# Substitutions in a minibinder against 6-carboxy-5,6,7,8-tetrahydropterin synthase

The binder covered a surface of strands, loops and the edge of a helix on 6-carboxy-5,6,7,8-tetrahydropterin synthase from Bacillota. The site mixed aromatic and aliphatic side chains with histidines and glutamates. All structures and changes in binding described here were computed, and none was observed experimentally.

Target sequence: MVALTYIFTFEAAHCLEGYAGDCAHLHGHSYRLEVTVKGPVQADGMVIDFAVLKTLVEESIINRVDHQYLNEVVSFVPTCENLLLWFWKELGAALKPYPHLVLERLVLWETSNARAEITREMESR

Starting binder, 87 residues: NRLHLLDFLKVDYERLRLRIFVLRDDKGDYVVLIQRKIDDPNDPNADFDSEIFDYPKGDPEFEEFMKAYEKLKAEYKKIREEEKRRQ

Backbone model:
Amino acid sequence: MVALTYIFTFEAAHCLEGYAGDCAHLHGHSYRLEVTVKGPVQADGMVIDFAVLKTLVEESIINRVDHQYLNEVVSFVPTCENLLLWFWKELGAALKPYPHLVLERLVLWETSNARAEITREMESR
Amino acid sequence: NRLHLLDFLKVDYERLRLRIFVLRDDKGDYVVLIQRKIDDPNDPNADFDSEIFDYPKGDPEFEEFMKAYEKLKAEYKKIREEEKRRQ
């Protein structure tokens, strides 16, 4: 078993409604998403072709969030944590045609100093 | 009052990092978020400076902003195309 990671960036804005329900904090981020899949090395010497992985992630999530105001794209409060949970669900569905692969880990950086992480072990409960 | 994104512009030119979001609310008022920084190798974690500009419905200053914005977008597109040909 070998784990592969591909890294994506996207630009988006959000306004987080705190308990006060205020959009005073309209803010944009250059997000960085690290996607890790795990699987056996196959006869062609690959777990999955990186180009195939790239396209799969772009079509399932990146193209839906890039250059967007997230509050109008998703129905939940677009926190880093909630985006990750949504990405996990969407990528899990997108990987169904590849039963030998597992989604192992996602890391979403909101800034260069702040990130959230979800792993297969965290979600197995 | 809900916001809707009308357009987004990302400019990465030399050390300039510029992000512009053009939004409109349900009343027809415009909101422009401009984020900018100059990359500094001595401070790689520097945040963007952010400014929010509000334009009430019908404000002629929004038309002036959009003319400058569209000009910037067109000029940056030419720069990106030239950079691609050089690679």

Each candidate was made from, and compared with, the best design so far, termed the parent sequence. All substitutions were in the binder, and target residues are identified as such.

## 1. L23->F and D54->K

Together, L23->F and D54->K were predicted to stabilize the complex. On the second strand, L23 had rested against target Y69, and F23 also reached target L26, plausibly because the larger ring spanned both hydrophobic side chains. K54, on the fourth strand, grazed target C23, whereas D54 had no lasting contact. Binder L3 and I52 gained contacts with target Y19 and C23, respectively. The substitutions were not tested separately, and both entered the parent sequence.

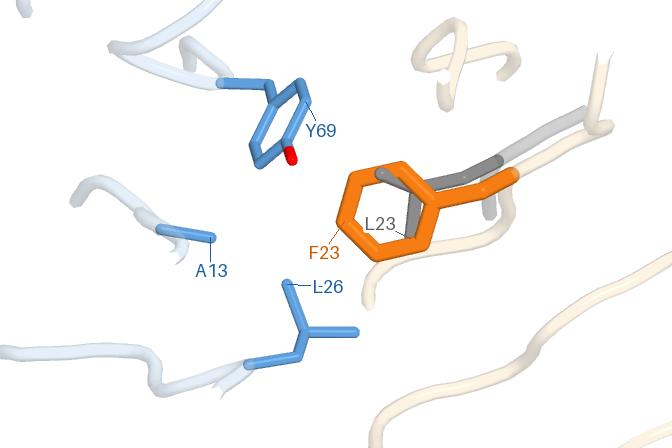
L23->F near target A13, L26 and Y69, with the old side chain in gray, the new one in orange and target residues in blue. These views use one predicted model apiece and draw its polar contacts as dashes; only those that persist from model to model count as bonds in the text.

## 2. L5->V and V31->M

The predicted effect of L5->V with V31->M was negative. On the first strand, V5 still met target Q68 and Y69, but the backbone hydrogen bond to target E72 was lost, as was the one from binder H4. On the third strand, M31 gave up valine's contact with target C23 and only brushed target L26. A new salt bridge from binder R2 to target E72 apparently did not compensate.

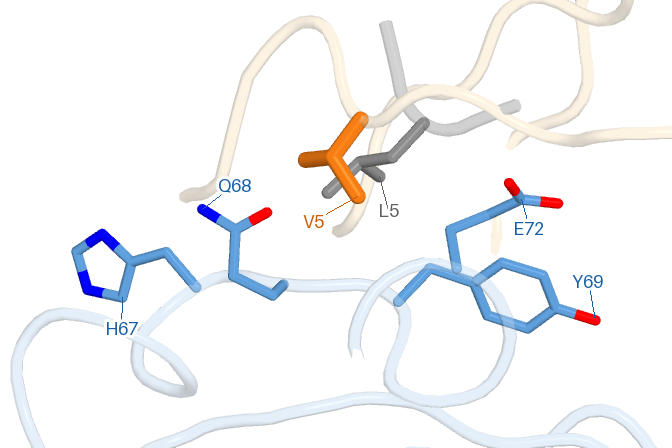
L5->V beside target H67, Q68, Y69 and E72.

## 3. K27->N and A46->H

K27->N and A46->H were jointly predicted to be beneficial. Both positions lay in loops and had no persistent contact with the target before or after, so the contacts did not explain the gain. Both substitutions were carried forward.

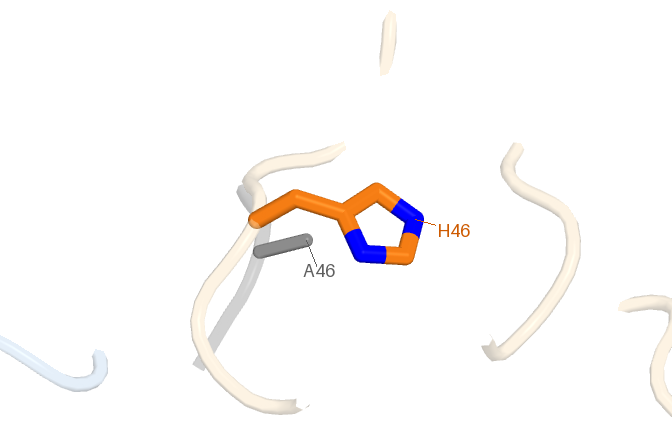
A46->H, with no target residue near enough to be shown.

## 4. D25->F and L33->F

Combining D25->F with L33->F was predicted to be roughly neutral. On the second strand, position 25 exchanged target Y19 for target G21. On the third, F33 kept leucine's contacts with target L26 and H27 and added G28. Losses elsewhere, including a hydrogen bond from binder K54 to the backbone of target G21, may have offset any gain. The parent sequence was retained.

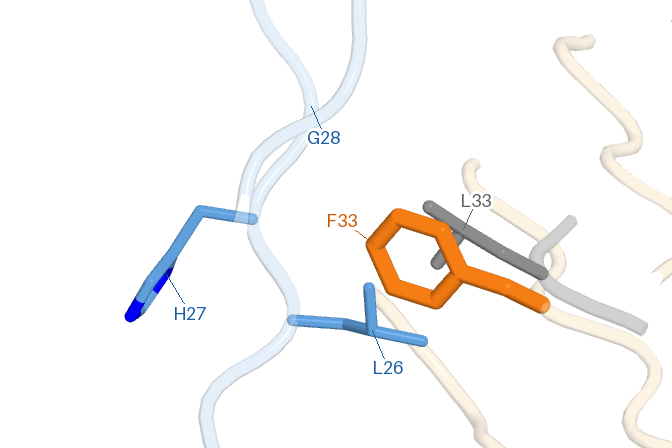
L33->F beside target L26, H27 and G28.

## 5. K10->G and R19->K

K10->G with R19->K was predicted to destabilize the complex severely. K10 and R19, on the first and second strands, had each formed a salt bridge with target E11. The candidate could not be placed reliably, so its contacts were unknown. Glycine removed a positive charge and may have loosened the strand, while lysine kept the charge but lacked arginine's broad hydrogen-bonding group.

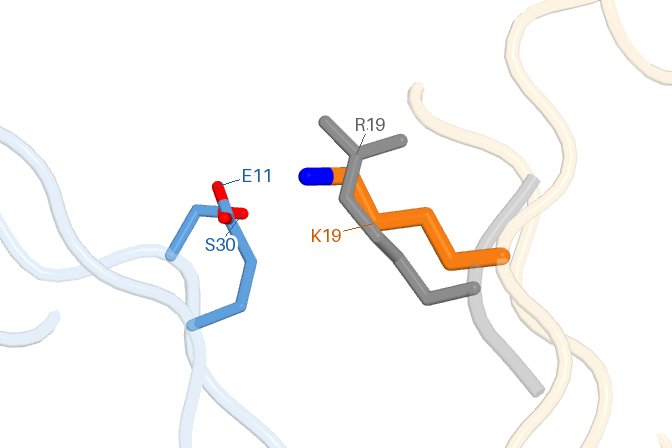
R19->K near target E11 and S30, with the variant overlaid on the earlier design's pose.

## 6. L3->P and V31->H

The pair L3->P and V31->H was predicted to be deleterious. L3, on the first strand, had lain against target Y19, L26 and Y69, and proline exchanged Y19 for C23. H31 still met target C23, but the hydrogen bond from binder K54 disappeared. Proline lacks a backbone NH and may have suited the strand poorly.

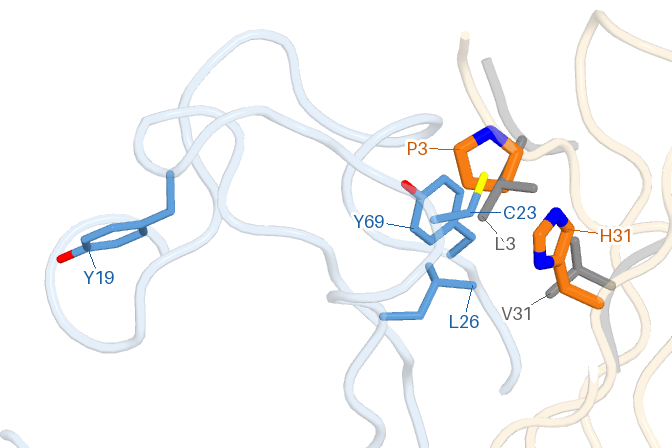
L3->P and V31->H with target Y19, C23, L26 and Y69.

## 7. N1->M and L3->K

For N1->M with L3->K, the predicted effect was negative. The terminal N1 had lightly touched target Y19, A20 and G21, whereas M1 made no sustained contact. K3 kept only target Y69, and the K54 hydrogen bond was again lost. A charged side chain was probably a poor match for the largely hydrophobic patch that leucine had covered.

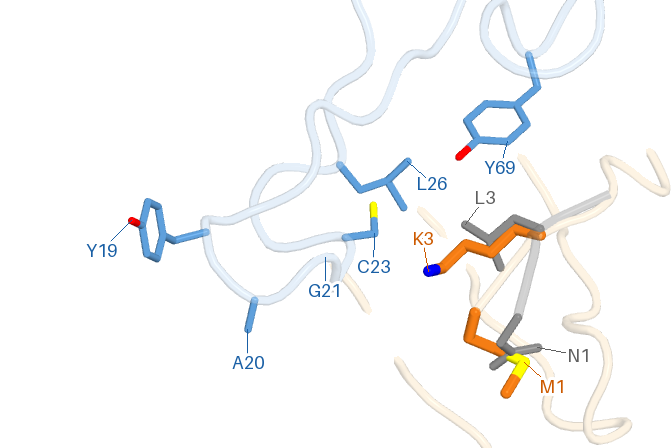
L3->K and N1->M near target Y19, A20, G21, C23, L26 and Y69.

## 8. L3->V and D47->S

L3->V and D47->S were predicted to destabilize the complex markedly. The shorter valine retained target Y19 and Y69 but no longer reached L26, and binder L5 lost target Y69. In a loop, S47 gave up aspartate's faint contacts with target T111 and S112. Thinner hydrophobic coverage may have contributed, although these modest changes did not fully explain so large a loss.

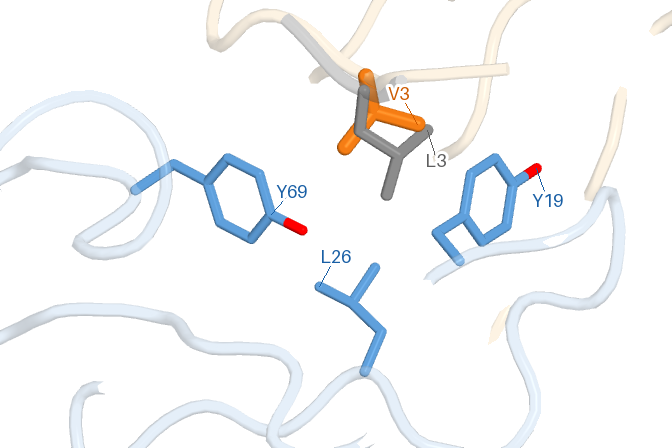
L3->V beside target Y19, L26 and Y69.

## 9. N1->R

On its own, N1->R had a strongly negative predicted effect, and the binding geometry became uncertain. Asparagine had only skimmed the target loop at Y19, A20 and G21. A long, charged side chain may have fitted poorly there, but such light contacts offered little explanation for the size of the change.

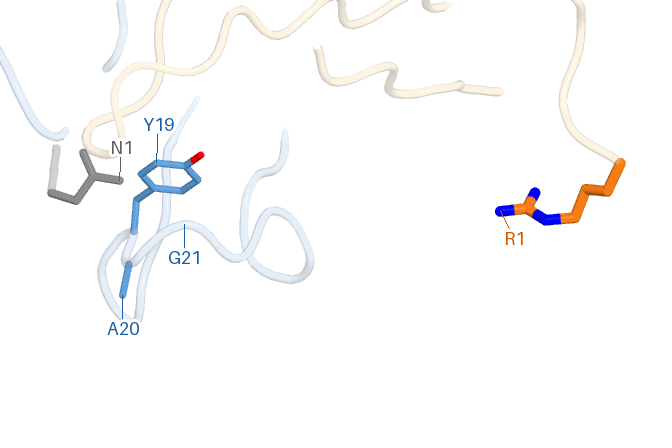
N1->R near target Y19, A20 and G21, with the variant superposed on the earlier design's pose.

## 10. V31->I and L33->W

V31->I with L33->W was predicted to be highly deleterious, and no dependable complex emerged. These third-strand positions had covered target C23 (from V31) and target L26 and H27 (from L33). Both replacements were larger, so crowding was a plausible cause. Phenylalanine had been accommodated at position 33 in candidate 4, but tryptophan may have exceeded the available space.

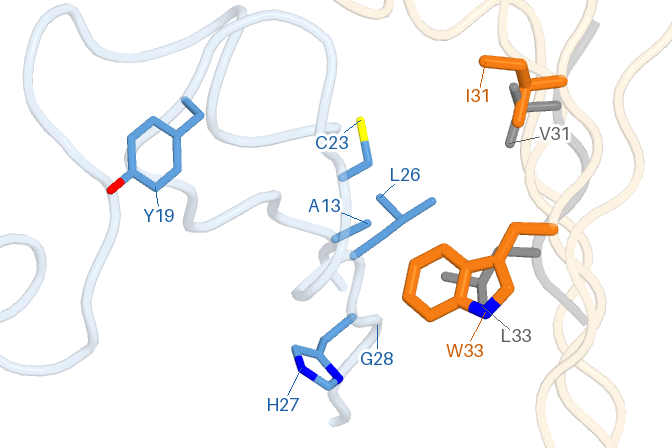
L33->W and V31->I with target A13, Y19, C23, L26, H27 and G28.

## 11. N1->V and K54->T

N1->V and K54->T together were predicted to destabilize the complex. V1 made firmer contact with target Y19 than asparagine had. T54, however, only grazed target C23 and lacked lysine's hydrogen bond to the backbone of target G21. Threonine was probably too short to make that bond, and its loss may have outweighed the added packing.

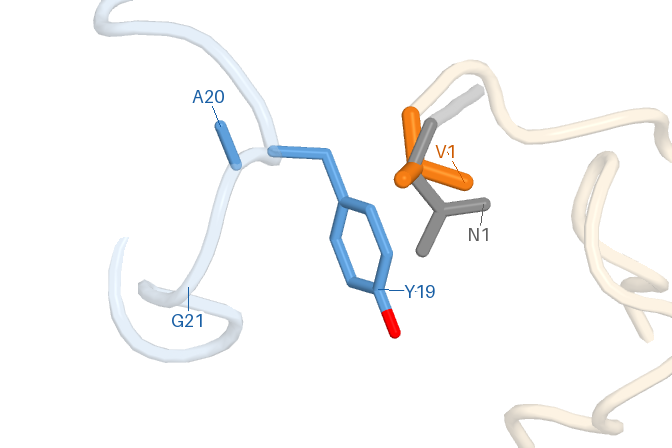
N1->V near target Y19, A20 and G21.

## 12. R19->A and L33->F

The predicted effect of R19->A with L33->F was strongly negative, leaving the binder's position unresolved. Alanine could not reproduce the salt bridge from R19 to target E11. Since F33, in place of the leucine against target L26 and H27, had appeared in the neutral candidate 4, the loss of arginine was the likelier cause, although it was not isolated.

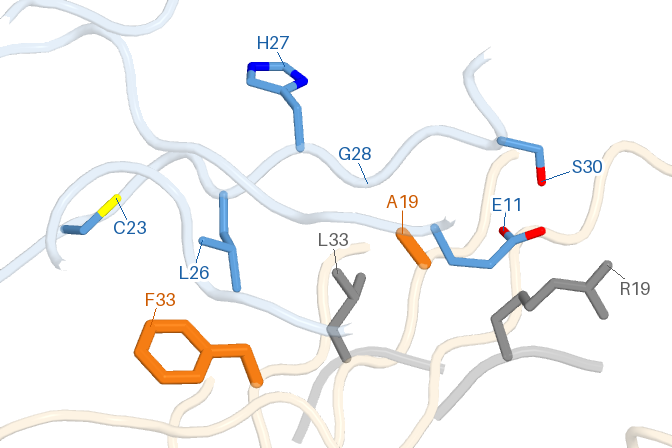
L33->F and R19->A with target E11, C23, L26, H27, G28 and S30.

## 13. F8->Q

F8->Q alone was predicted to destabilize the complex greatly, and no trustworthy binding arrangement was found. The first-strand phenylalanine had lain against target E11 and H67. Flexible, polar glutamine presumably could not replace the broad, flat surface that the ring offered to these side chains.

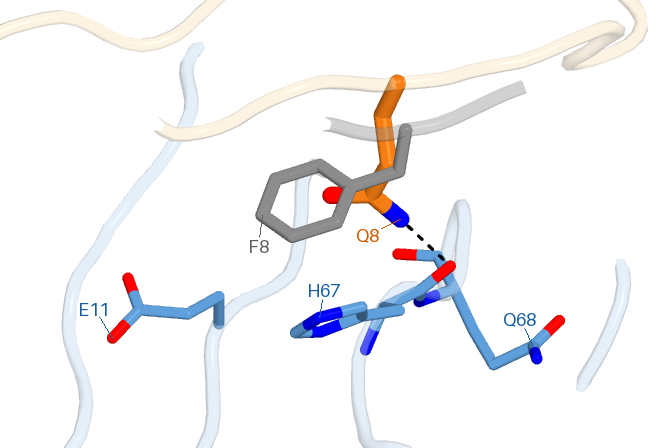
F8->Q beside target E11, H67 and Q68.

## 14. L5->N and L33->T

L5->N with L33->T was predicted to be very deleterious, and the binder's placement was uncertain. L5 had covered target Q68 and Y69 while its backbone bonded to target E72, and L33 had covered target L26 and H27. Smaller, polar side chains probably weakened the hydrophobic packing on both strands.

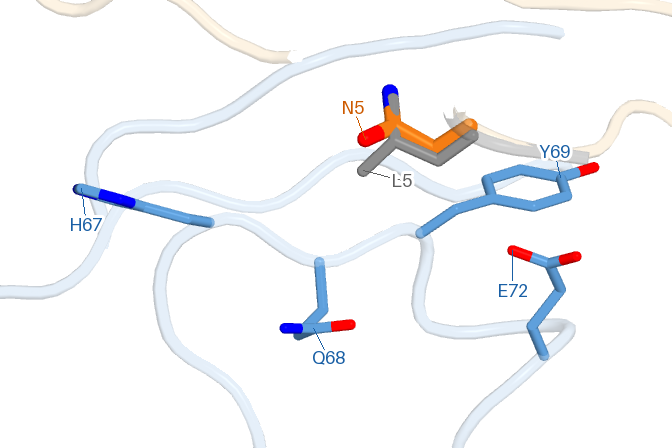
L5->N near target H67, Q68, Y69 and E72, with the variant laid over the earlier design's pose.

## 15. R2->E and L3->W

R2->E and L3->W had a sharply negative predicted effect and yielded no reliable model of the complex. R2, in the terminal loop, had only brushed target Y19, and glutamate reversed its charge. Tryptophan may have been too bulky for leucine's place among target Y19, L26 and Y69, but either substitution could have been responsible.

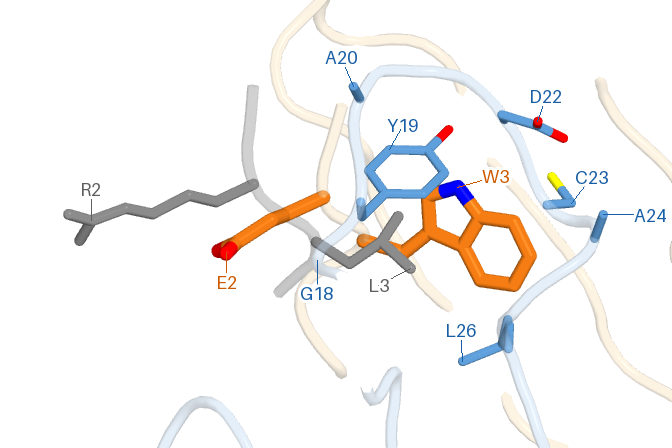
L3->W and R2->E near target Y19, A20, D22, C23 and L26, with the variant overlaid on the earlier design's pose.

## 16. L5->E and F8->Q

Pairing L5->E with F8->Q was predicted to destabilize the complex severely, and the binding mode could not be established. Glutamate replaced the leucine against target Q68 and Y69 and might have been repelled by target E72. Removing the ring beside target E11 and H67 had already been strongly deleterious in candidate 13, so the effect of E5 could not be judged.

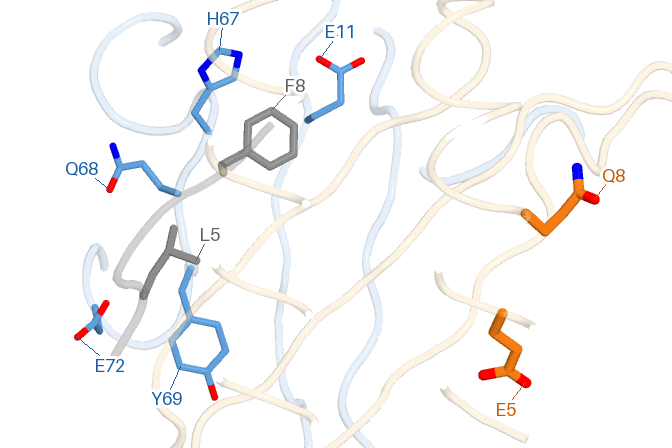
L5->E and F8->Q near target E11, H67, Q68, Y69 and E72, with the variant superposed on the earlier design's pose.

## 17. F21->W

The single substitution F21->W was predicted to be highly beneficial. On the second strand, phenylalanine had contacted target A12, A13 and G28. Tryptophan kept both alanines, gave up G28 and extended to target E11 and H67, the residues also met by binder F8. The larger ring probably filled the space over the small alanines more completely. W21 joined the parent sequence.

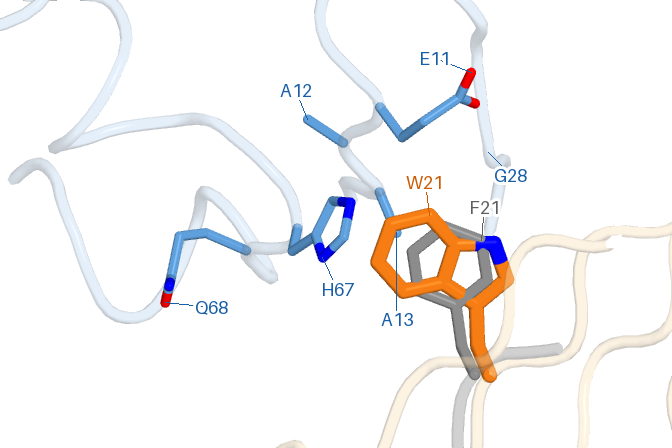
F21->W among target E11, A12, A13, G28, H67 and Q68.

## 18. K10->Y and F23->L

For K10->Y with F23->L, the predicted effect was strongly negative. Uncharged Y10 lost the salt bridge and scarcely reached target E11, while L23 kept target Y69 but lost L26. Binder R19 lost its packing against target E11 and gained contacts with target G28, H29 and S30. These apparently did not offset the lost charge pair and hydrophobic coverage.

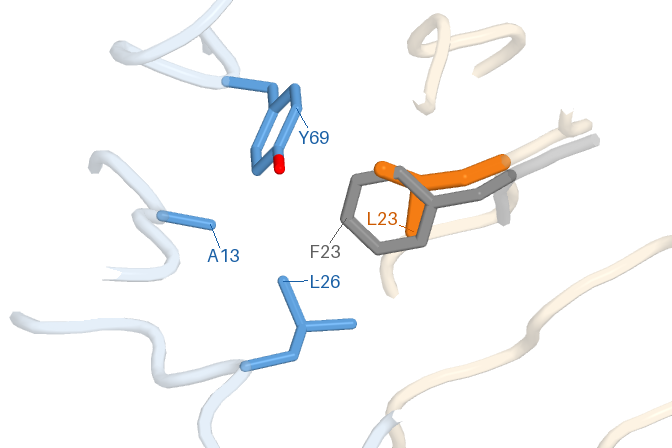
F23->L beside target A13, L26 and Y69.

## The final design and what the target favored

Candidate 17 was the best design overall, carrying F21->W, L23->F, K27->N, A46->H and D54->K. Its interface was modelled with confidence, and it was predicted to form a much more stable complex than the starting binder.

Final sequence: NRLHLLDFLKVDYERLRLRIWVFRDDNGDYVVLIQRKIDDPNDPNHDFDSEIFKYPKGDPEFEEFMKAYEKLKAEYKKIREEEKRRQ

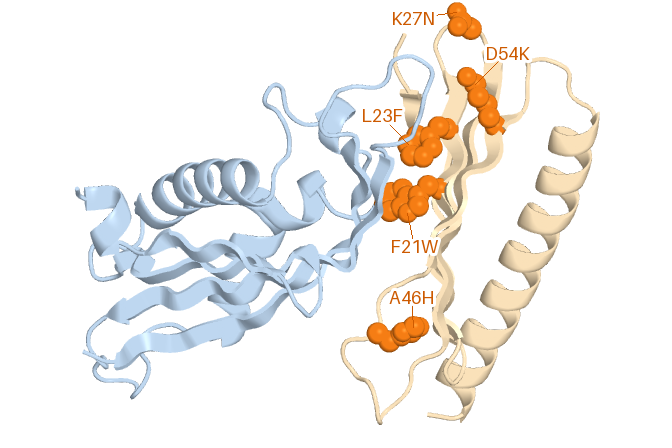
The final complex, with the target in pale blue, the binder in pale orange and the side chains that differ from the start as orange spheres.

The predictions favored aromatic rings against target E11 and H67, supplied by binder F8 and W21, with W21 also covering target A12 and A13. Single substitutions supported both positions. Paired substitutions suggested that target E11 also called for the positive charges of binder K10 and R19.

Around target Y19, C23, L26 and Y69, the predictions favored hydrophobic side chains of matched size: leucine at binder positions 3, 5 and 33, phenylalanine at 23 and valine at 31. Hydrogen bonds bordered this patch, from binder H4 and the L5 backbone to target E72, and from binder K54 to the backbone of target G21.

The clearest substitutions to avoid were glutamine at binder position 8 and arginine at position 1. Less certainly, because they came in pairs, the predictions disfavored removing a charged partner of target E11, shortening the leucines or making them polar, and placing tryptophan at position 3 or 33.